# Antibody swaps against a plasmid stabilization protein

The target is a plasmid stabilization protein from Bacteroidota.

Target sequence (residues named without a prefix): MALKIRWSKSAEQGYANIVSYLEEEWTEKEVSKFIRETSHFFELLKKNPNMLQKSMSHRNLYRGPINRLTILTYQYNPIKNEIILVNIRSSRKNPLK

Starting antibody Fv (heavy chain H: and light chain L:, each numbered sequentially): VH: QVQLQESGPGLVKPSETLSLTCTVSGFSVSFSTLHWVRQAPGKGLEWLGVIIVGIIIAYNTPFTSRLTISVDTSKNQFSLKLSSVTAADTAVYYCARYRRFGLGHWGQGTLVTVSS VL: EIVLTQSPDFQSVTPKEKVTITCRASQSGVRSLHWYQQKPDQSPKLLIKHATELESGIPSRFSGSGSGTDFTLTINSLEAEDAATYYCQQSFGFSATFGQGTKLEIK

A model of the two together, with the target as the first chain:
């Protein structure tokens, strides 16, 4: 059974904010590049749901970079075989590179 | 030239599944942001959902239990399925491409009538 | 959940007059507010993006303004071809929300 990614509202908003920033301050080419990079990361995450750093205080909670300027927080539930994206944000005020 | 074209049955029986396909040319559906929007006769525009291909699919809240959006990258198409339809689902259905902060490219729309 | 409320719902207008349509968002911080024109039996057409930026090929008599929760579409000298229904639209996350529409008719 293939591993499924689910999105929280917080993660949806975080990703949309980064895309909107790139559309506003950069080009469609840079937006497309970001979408492609993050798509590749999510494919890798499905193959290795433990790839980012695990929380010491919360079981199945992981956090780390998608790329140089973007931080992902997610939950992995091996029983349901799913990943829940909890939060996506820039590691800086402006998500530049 | 960017073109989107909706296709599917113009008539669907109540309780059945409405199924539409948007065929795209002039760009690849891969990594594109693509929307479905409908308009009941004499009414305003109603957003149904979006796919950011390879990333996420999101639905308008009233449709979350009935609506499925999917993509076939090999055919350069994306599709809509709306289950358990009623007369209230009679509308012109549009596919549209999100481009530079807006829905800049629209299909011509296809009327789907839900009737016995 | 963002609700967009347009005003007026309907307006009968005379050519060459200045026409103003408003859109009020239920939440502030809207930067993705867009305006569309839809003529009878046609697909919607993007007019203005980001509240103020005219889409390529749109006549300069159209302009947009506003920020926060209150946005305005202006037609500075109405032409007969501008008779249509106008919609504002805003994104919040990945959700897209349309206003209810404003229909302009020629007197």
């Amino acid at each position: 059974m293939a591993l499924k990614i689910r999105w929280s509202k917080s993660a949806e908003q975080g990703y949309a904010n980064i895309v909107s920033y790139l559309e506003e301050e950069w080009t469609e080419k840079e937006v497309s590049k970001f979408i492609r990079e993050t798509s590749h990361f999510f494919e890798l995450l499905k193959k290795n749901p433990n790839m980012l750093q695990k929380s010491m205080s919360h079981r199945n909670l992981y956090r780390g970079p998608i790329n140089r300027l973007t931080i992902l927080t997610y939950q992995y539930n091996p029983i349901k075989n799913e990943i829940i994206l909890v939060n996506i944000r820039s590691s800086r005020k402006n998500p530049l590179k | 030239q960017v073109q989107l074209q909706e296709s599917g049955p113009g008539l669907v029986k109540p309780s059945e599944t409405l199924s539409l396909t948007c065929t795209v040319s002039g760009f690849s559906v891969s990594f594109s942001t693509l929307h479905w929007v409908r308009q009941a006769p004499g009414k305003g525009l109603e957003w149904l959902g979006v796919i950011i291909v390879g990333i996420i699919i999101a639905y308008n809240t009233p449709f979350t239990s009935r609506l499925t959006i999917s993509v076939d990258t090999s055919k350069n198409q994306f599709s809509l399925k709306l289950s358990s339809v009623t007369a209230a689902d009679t509308a012109v259905y549009y596919c549209a491409r999100y481009r530079r902060f807006g829905l800049g490219h629209w299909g011509q729309g296809t009327l789907v009538t839900v009737s016995s | 959940e963002i609700v967009l409320t347009q005003s007026p719902d309907f307006q009968s207008v005379t050519p060459k007059e200045k026409v103003t349509i408003t859109c009020r968002a239920s939440q502030s911080g809207v930067r993705s507010l867009h305006w569309y024109q839809q003529k009878p039996d046609q697909s919607p057409k993007l007019l203005i993006k980001h509240a103020t930026e005219l889409e390529s090929g749109i006549p300069s008599r159209f302009s947009g303004s506003g920020s926060g929760t209150d946005f305005t579409l202006t037609i500075n000298s109405l032409e007969a071809e501008d008779a249509a229904t106008y919609y504002c639209q805003q994104s919040f996350g990945f959700s897209a929300t349309f206003g209810q529409g404003t229909k302009l008719e020629i007197k």

Every structure and outcome here is a computer prediction, and nothing has been measured in a laboratory.

## H:V53T and H:I55Y

What happens when CDR-H2 takes a threonine and a tyrosine?

Prediction: The candidate ranks lower than the start. H:Ile55 lies against the target's Trp7, Tyr15, Thr38, Ser39 and Phe42, whereas tyrosine finds no lasting contact and the binder shifts. H:Thr53 reaches Ile35, but H:Phe31 loses Ile35 and Arg36. Tyrosine may be too bulky, though either swap could be responsible.

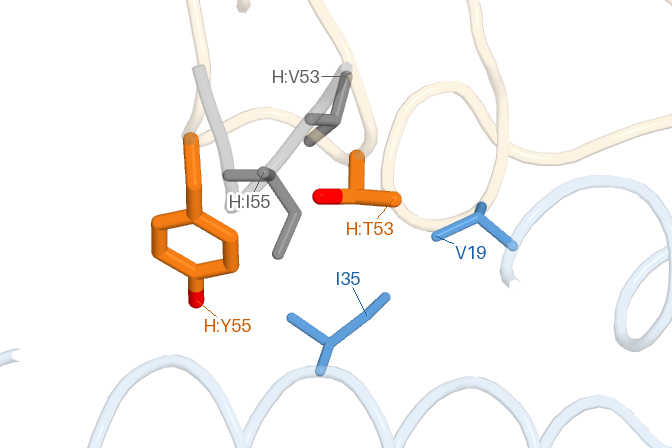
H:I55Y and H:V53T near Val19 and Ile35, with the old binder laid onto the new pose (old side chains gray, new orange, target blue). The close-ups each come from a single predicted structure, whose polar contacts are dashed; the text counts only contacts that most of the models share.

## H:I56W

How does tryptophan fare at the next CDR-H2 position?

Prediction: It ranks far lower. H:Ile56 rests against Trp7 and Glu12, and with tryptophan the binder cannot be reliably placed. The double ring may need more room than the site offers.

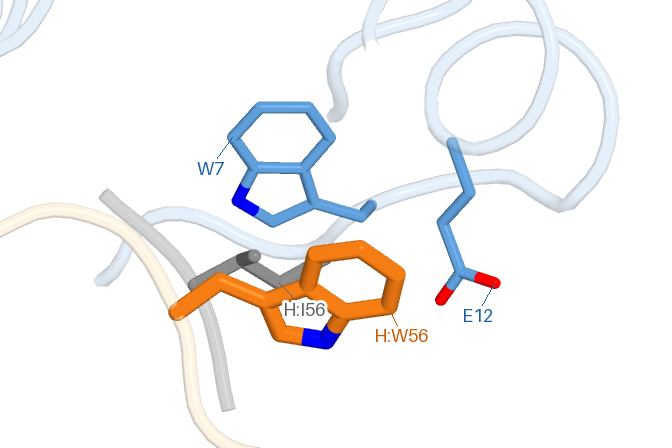
H:I56W beside Trp7 and Glu12.

## H:I55G

What if H:Ile55 becomes glycine?

Prediction: The ranking falls steeply, and the binding arrangement becomes uncertain. Glycine could still make isoleucine's backbone hydrogen bond to Trp7, so the likelier loss is the hydrophobic side chain covering Trp7, Tyr15 and Phe42.

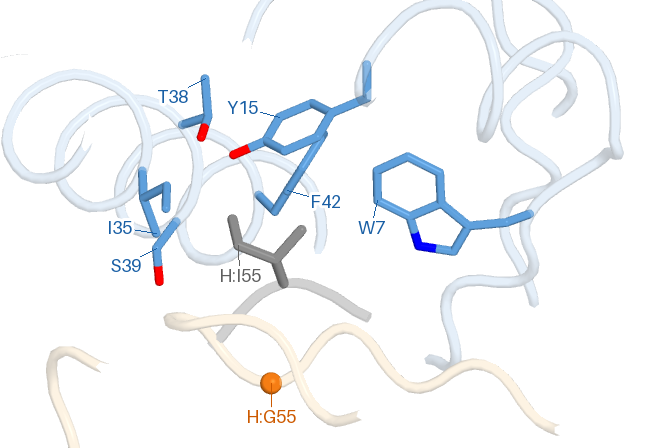
H:I55G laid onto the earlier pose, with Trp7, Tyr15, Ile35, Thr38, Ser39 and Phe42.

## L:F94I

What does isoleucine do in place of L:Phe94 in CDR-L3?

Prediction: This candidate ranks far below the start. The phenylalanine lies along a target helix at Glu12, Tyr15 and Ala16, while isoleucine yields no dependable complex. A flat ring probably covers this surface better than a branched chain.

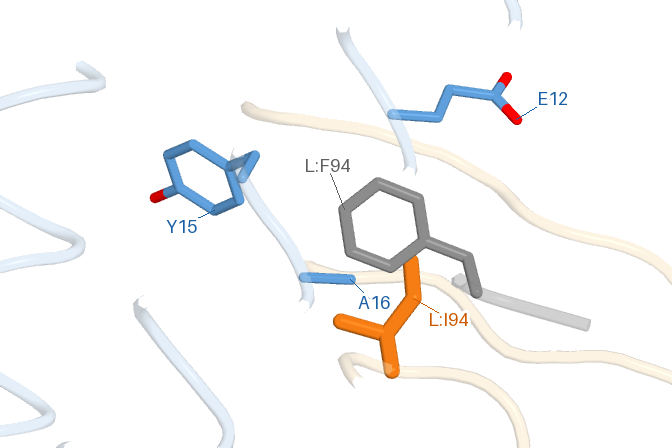
L:F94I with Glu12, Tyr15 and Ala16.

## L:F94V

And valine at the same position?

Prediction: Valine ranks lower than the start. Placement is again uncertain, consistent with a need for the ring against the helix. The contacts do not explain why valine costs less than isoleucine.

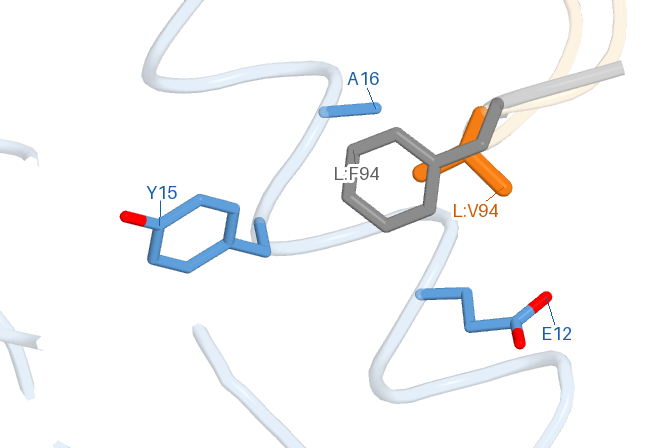
L:F94V with Glu12, Tyr15 and Ala16.

## H:I56E

What follows from replacing H:Ile56 with glutamate?

Prediction: The candidate ranks higher and becomes the best design so far. H:Glu56 stays against Trp7 but leaves Glu12, while L:Phe94 gains contact with Trp7 and a backbone hydrogen bond to Glu12. Hydrogen bonds from H:Ile55 to Trp7 and H:Tyr98 to Glu23 disappear. Glutamate, more flexible than isoleucine and smaller than tryptophan, may let L:Phe94 settle closer.

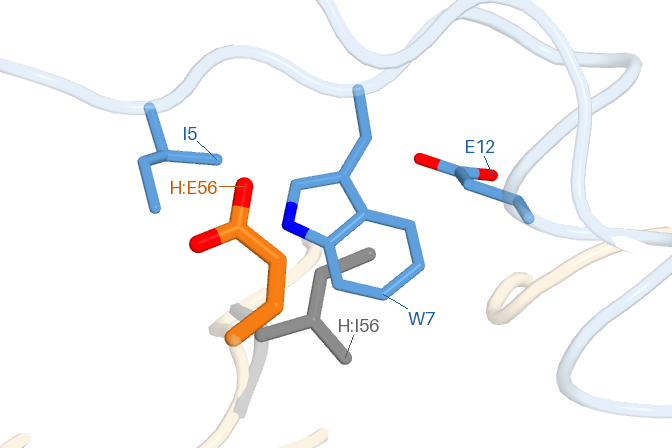
H:I56E near Ile5, Trp7 and Glu12.

## L:E55M and L:S91Q

With H:Glu56 in place, how do methionine in CDR-L2 and glutamine in CDR-L3 fare?

Prediction: The pair ranks higher, and both are kept. Neither old residue holds the target, nor does L:Met55, and L:Gln91 only grazes Gln13. The salt bridge from H:Arg99 moves from Glu28 to Glu23. These contacts leave the gain unexplained.

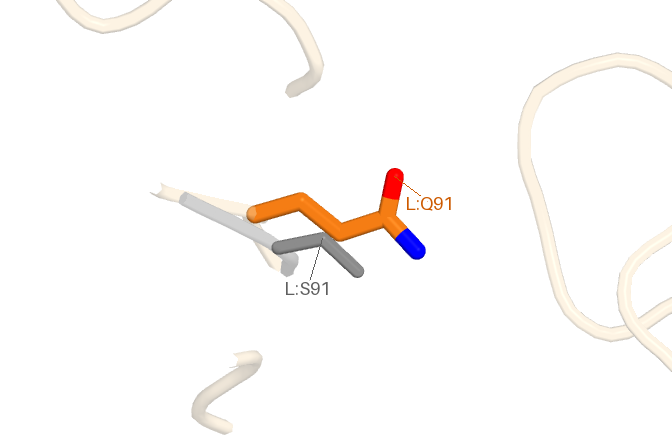
L:S91Q, with no target residue close enough to draw.

## H:F31P and L:S95V

What if CDR-H1 receives a proline and CDR-L3 a valine?

Prediction: Together they rank far lower than the best design so far. H:Pro31 keeps phenylalanine's contacts with Ser32 and Ile35 but misses Arg36. L:Val95, like serine, just brushes Lys9, and neighbouring L:Phe94 loses its hydrogen bond to Glu12. Both new residues restrict the backbone, so either loop may be strained.

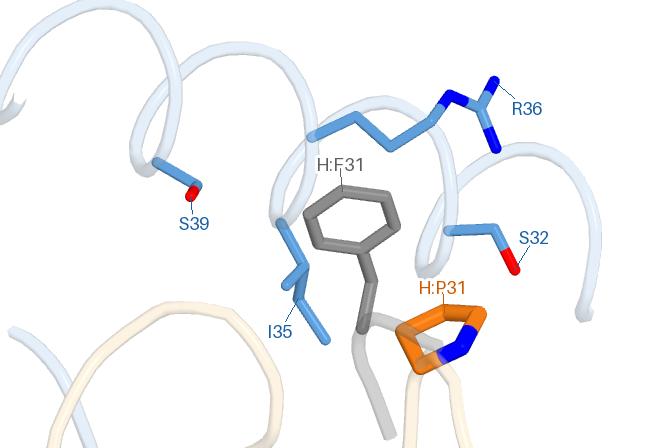
H:F31P beside Ser32, Ile35, Arg36 and Ser39.

## L:F92P

How does CDR-L3 respond to proline in place of L:Phe92?

Prediction: The design drops far down the ranking. Phenylalanine's packing against Lys9 gives way to faint contacts with Lys9, Glu12 and Gln13, and new CDR-H3 contacts do not compensate. Proline may both uncover the lysine's hydrocarbon stem and distort the loop.

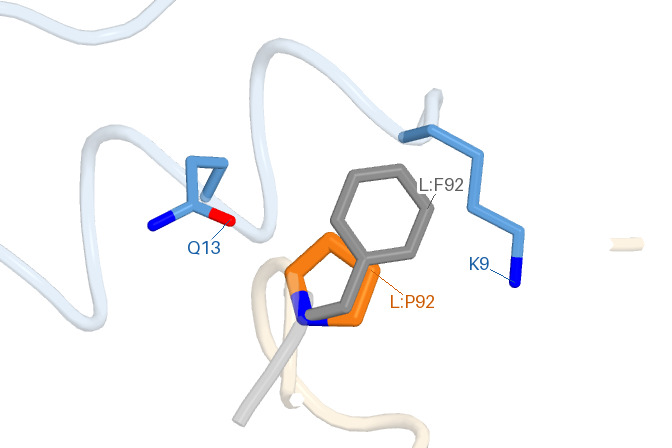
L:F92P near Lys9 and Gln13.

## H:E56Q and H:R100N

What happens when charged residues in CDR-H2 and CDR-H3 become neutral amides?

Prediction: The result ranks lower. H:Gln56 retains the Trp7 contact. H:Asn100 gains a backbone hydrogen bond to Glu23 and rests on Glu24, residues that arginine only skims. However, H:Arg99 loses its bridge to Glu23, and H:Ile55 leaves Thr38. Less positive charge beside the target's glutamates is one possible cause.

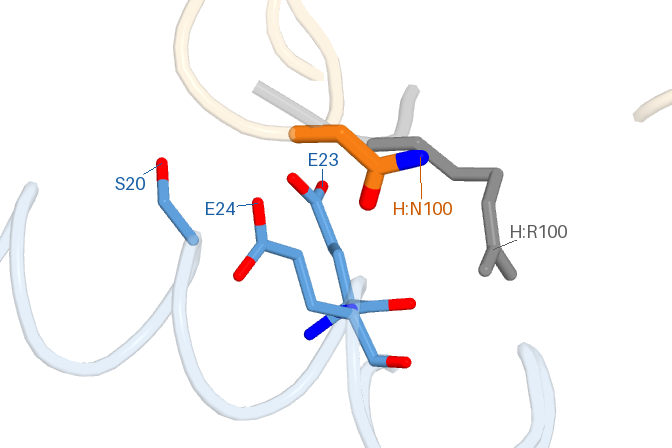
H:R100N with Ser20, Glu23 and Glu24.

## H:F31D and L:F94H

What comes of exchanging two phenylalanines for aspartate and histidine?

Prediction: This pair ranks far lower, with no trustworthy placement. Beforehand, H:Phe31 covers Ser32, Ile35 and Arg36, and L:Phe94 covers Trp7, Glu12, Tyr15 and Ala16. Polar replacements may suit these partly hydrophobic patches poorly, although their effects cannot be separated.

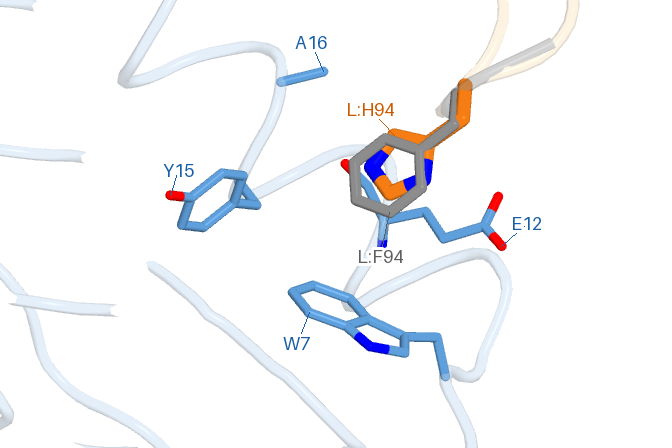
L:F94H laid onto the earlier pose, with Trp7, Glu12, Tyr15 and Ala16.

## L:H50Y and L:F94M

How about tyrosine in CDR-L2 with methionine in CDR-L3?

Prediction: The candidate lands far below the best design so far, and its position on the target is unresolved. L:His50 only grazes Glu24, whereas L:Phe94 is well seated by Trp7 and Tyr15. The earlier single swaps make that lost ring the likelier cause, without ruling out the tyrosine.

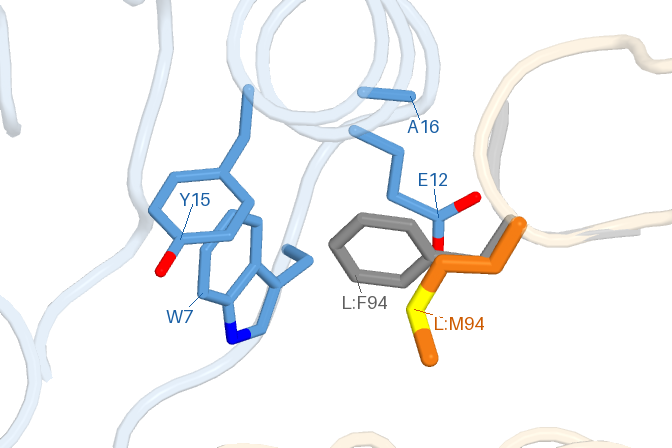
L:F94M laid onto the earlier pose, with Trp7, Glu12, Tyr15 and Ala16.

## H:F31T and L:R31Q

What do threonine in CDR-H1 and glutamine in CDR-L1 do?

Prediction: They rank higher, and both carry forward. H:Thr31 gives up Arg36 but stays against Ser32 and Ile35, adding a hydrogen bond to Ser32. Its hydroxyl and methyl groups plausibly match that polar and nonpolar pair. L:Gln31, like arginine, skims Gln13 and Asn17. Meanwhile H:Arg99 returns to Glu28, and H:Arg100 settles against Glu23 and Glu24. Neither swap can take sole credit.

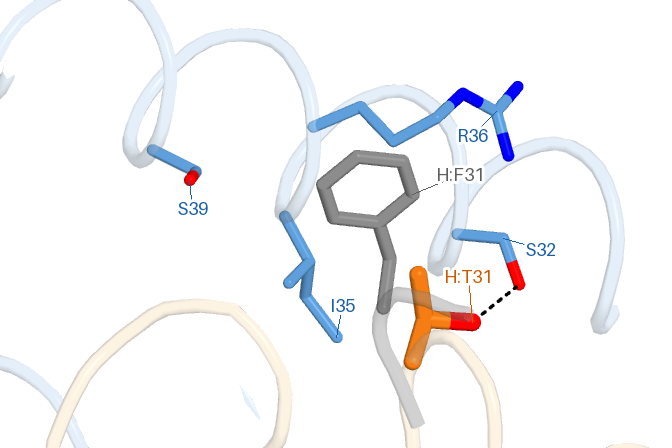
H:F31T beside Ser32, Ile35, Arg36 and Ser39.

## L:Q31R and L:F92Y

What if arginine returns to CDR-L1 while L:Phe92 becomes tyrosine?

Prediction: The ranking is about level, and neither swap is kept. L:Tyr92 lies against Lys9 as phenylalanine does, suggesting that either ring serves. L:Arg31, like glutamine, stays peripheral, just reaching Gln13.

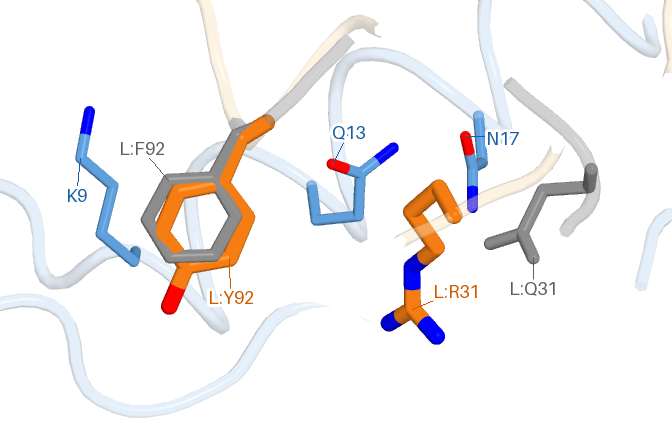
L:F92Y and L:Q31R near Lys9, Gln13 and Asn17.

## H:R99T and L:F92D

How do threonine in CDR-H3 and aspartate in CDR-L3 fare?

Prediction: They rank far lower. H:Thr99 lacks arginine's salt bridge to Glu28 and scarcely reaches Glu23. L:Asp92 stays against Lys9 and adds hydrogen bonds to Lys9 and Gln13, yet H:Phe101 loses Asn17 and its hydrogen bond to Ser20. L:Glu53 also nears the like-charged Glu24. A more negative binder may suit this acidic surface poorly.

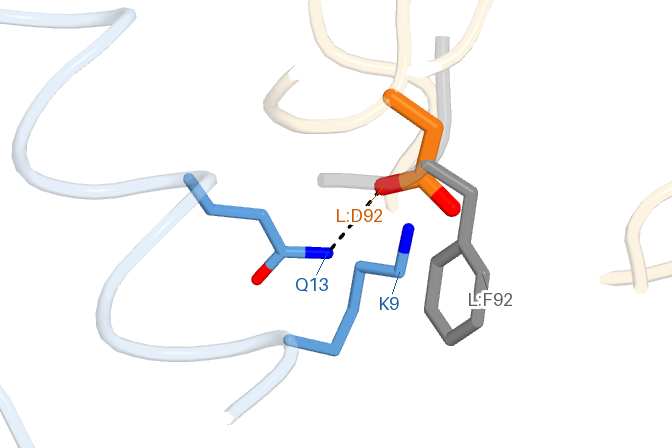
L:F92D with Lys9 and Gln13.

## H:R97K and H:F101T

What follows when CDR-H3 takes a lysine and a threonine?

Prediction: A much lower ranking results. H:Lys97 preserves arginine's bridge to Glu28. H:Thr101 hydrogen bonds to Ser20 and Glu24 but lacks phenylalanine's broad contact across Asn17, Ser20, Tyr21 and Glu24, and the neighbouring arginines lose some packing. The missing ring seems the likelier cause, though it is not tested alone.

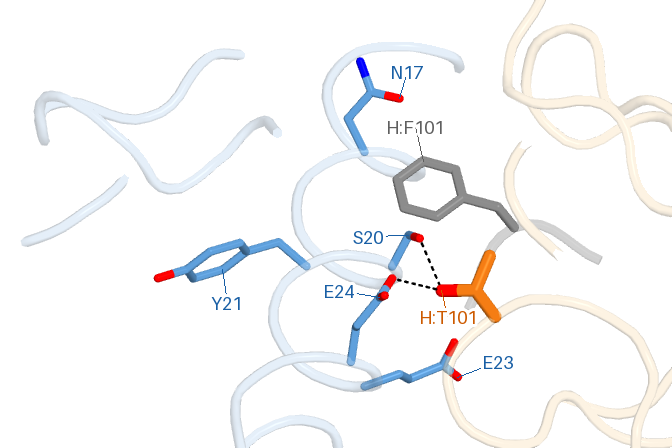
H:F101T with Asn17, Ser20, Tyr21, Glu23 and Glu24.

## What does this target want from a binder?

The best design overall carries H:F31T, H:I56E, L:R31Q, L:E55M and L:S91Q. It ranks far higher than the start, with a confidently predicted interface.

Final sequence: VH: QVQLQESGPGLVKPSETLSLTCTVSGFSVSTSTLHWVRQAPGKGLEWLGVIIVGIEIAYNTPFTSRLTISVDTSKNQFSLKLSSVTAADTAVYYCARYRRFGLGHWGQGTLVTVSS VL: EIVLTQSPDFQSVTPKEKVTITCRASQSGVQSLHWYQQKPDQSPKLLIKHATELMSGIPSRFSGSGSGTDFTLTINSLEAEDAATYYCQQQFGFSATFGQGTKLEIK

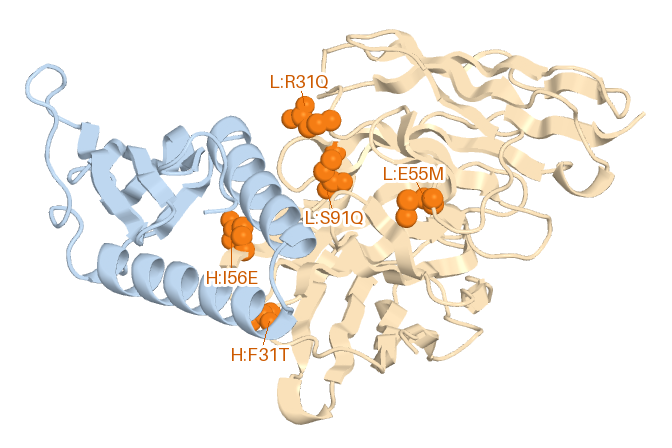
The final complex, with the target pale blue, the binder pale orange and the changed side chains as orange spheres.

The predictions favor hydrophobic cover around the target's Trp7 and Tyr15, supplied by the branched H:Ile55 and the ring of L:Phe94, with a flexible glutamate at H:56 alongside. They also favor an aromatic ring at L:92 against Lys9.

Paired swaps give less certain support to phenylalanine at H:101 against Ser20 and Tyr21, and to threonine at H:31 beside Ser32 and Ile35. They also point to positive charge in CDR-H3, where H:Arg97, H:Arg99 and H:Arg100 face the acidic patch of Glu23, Glu24 and Glu28.

The predictions disfavor glycine and possibly tyrosine at H:55, tryptophan at H:56, proline at L:92 and every replacement tried for L:Phe94. In these models, extra hydrogen bonds do not make up for lost packing or salt bridges in CDR-H3.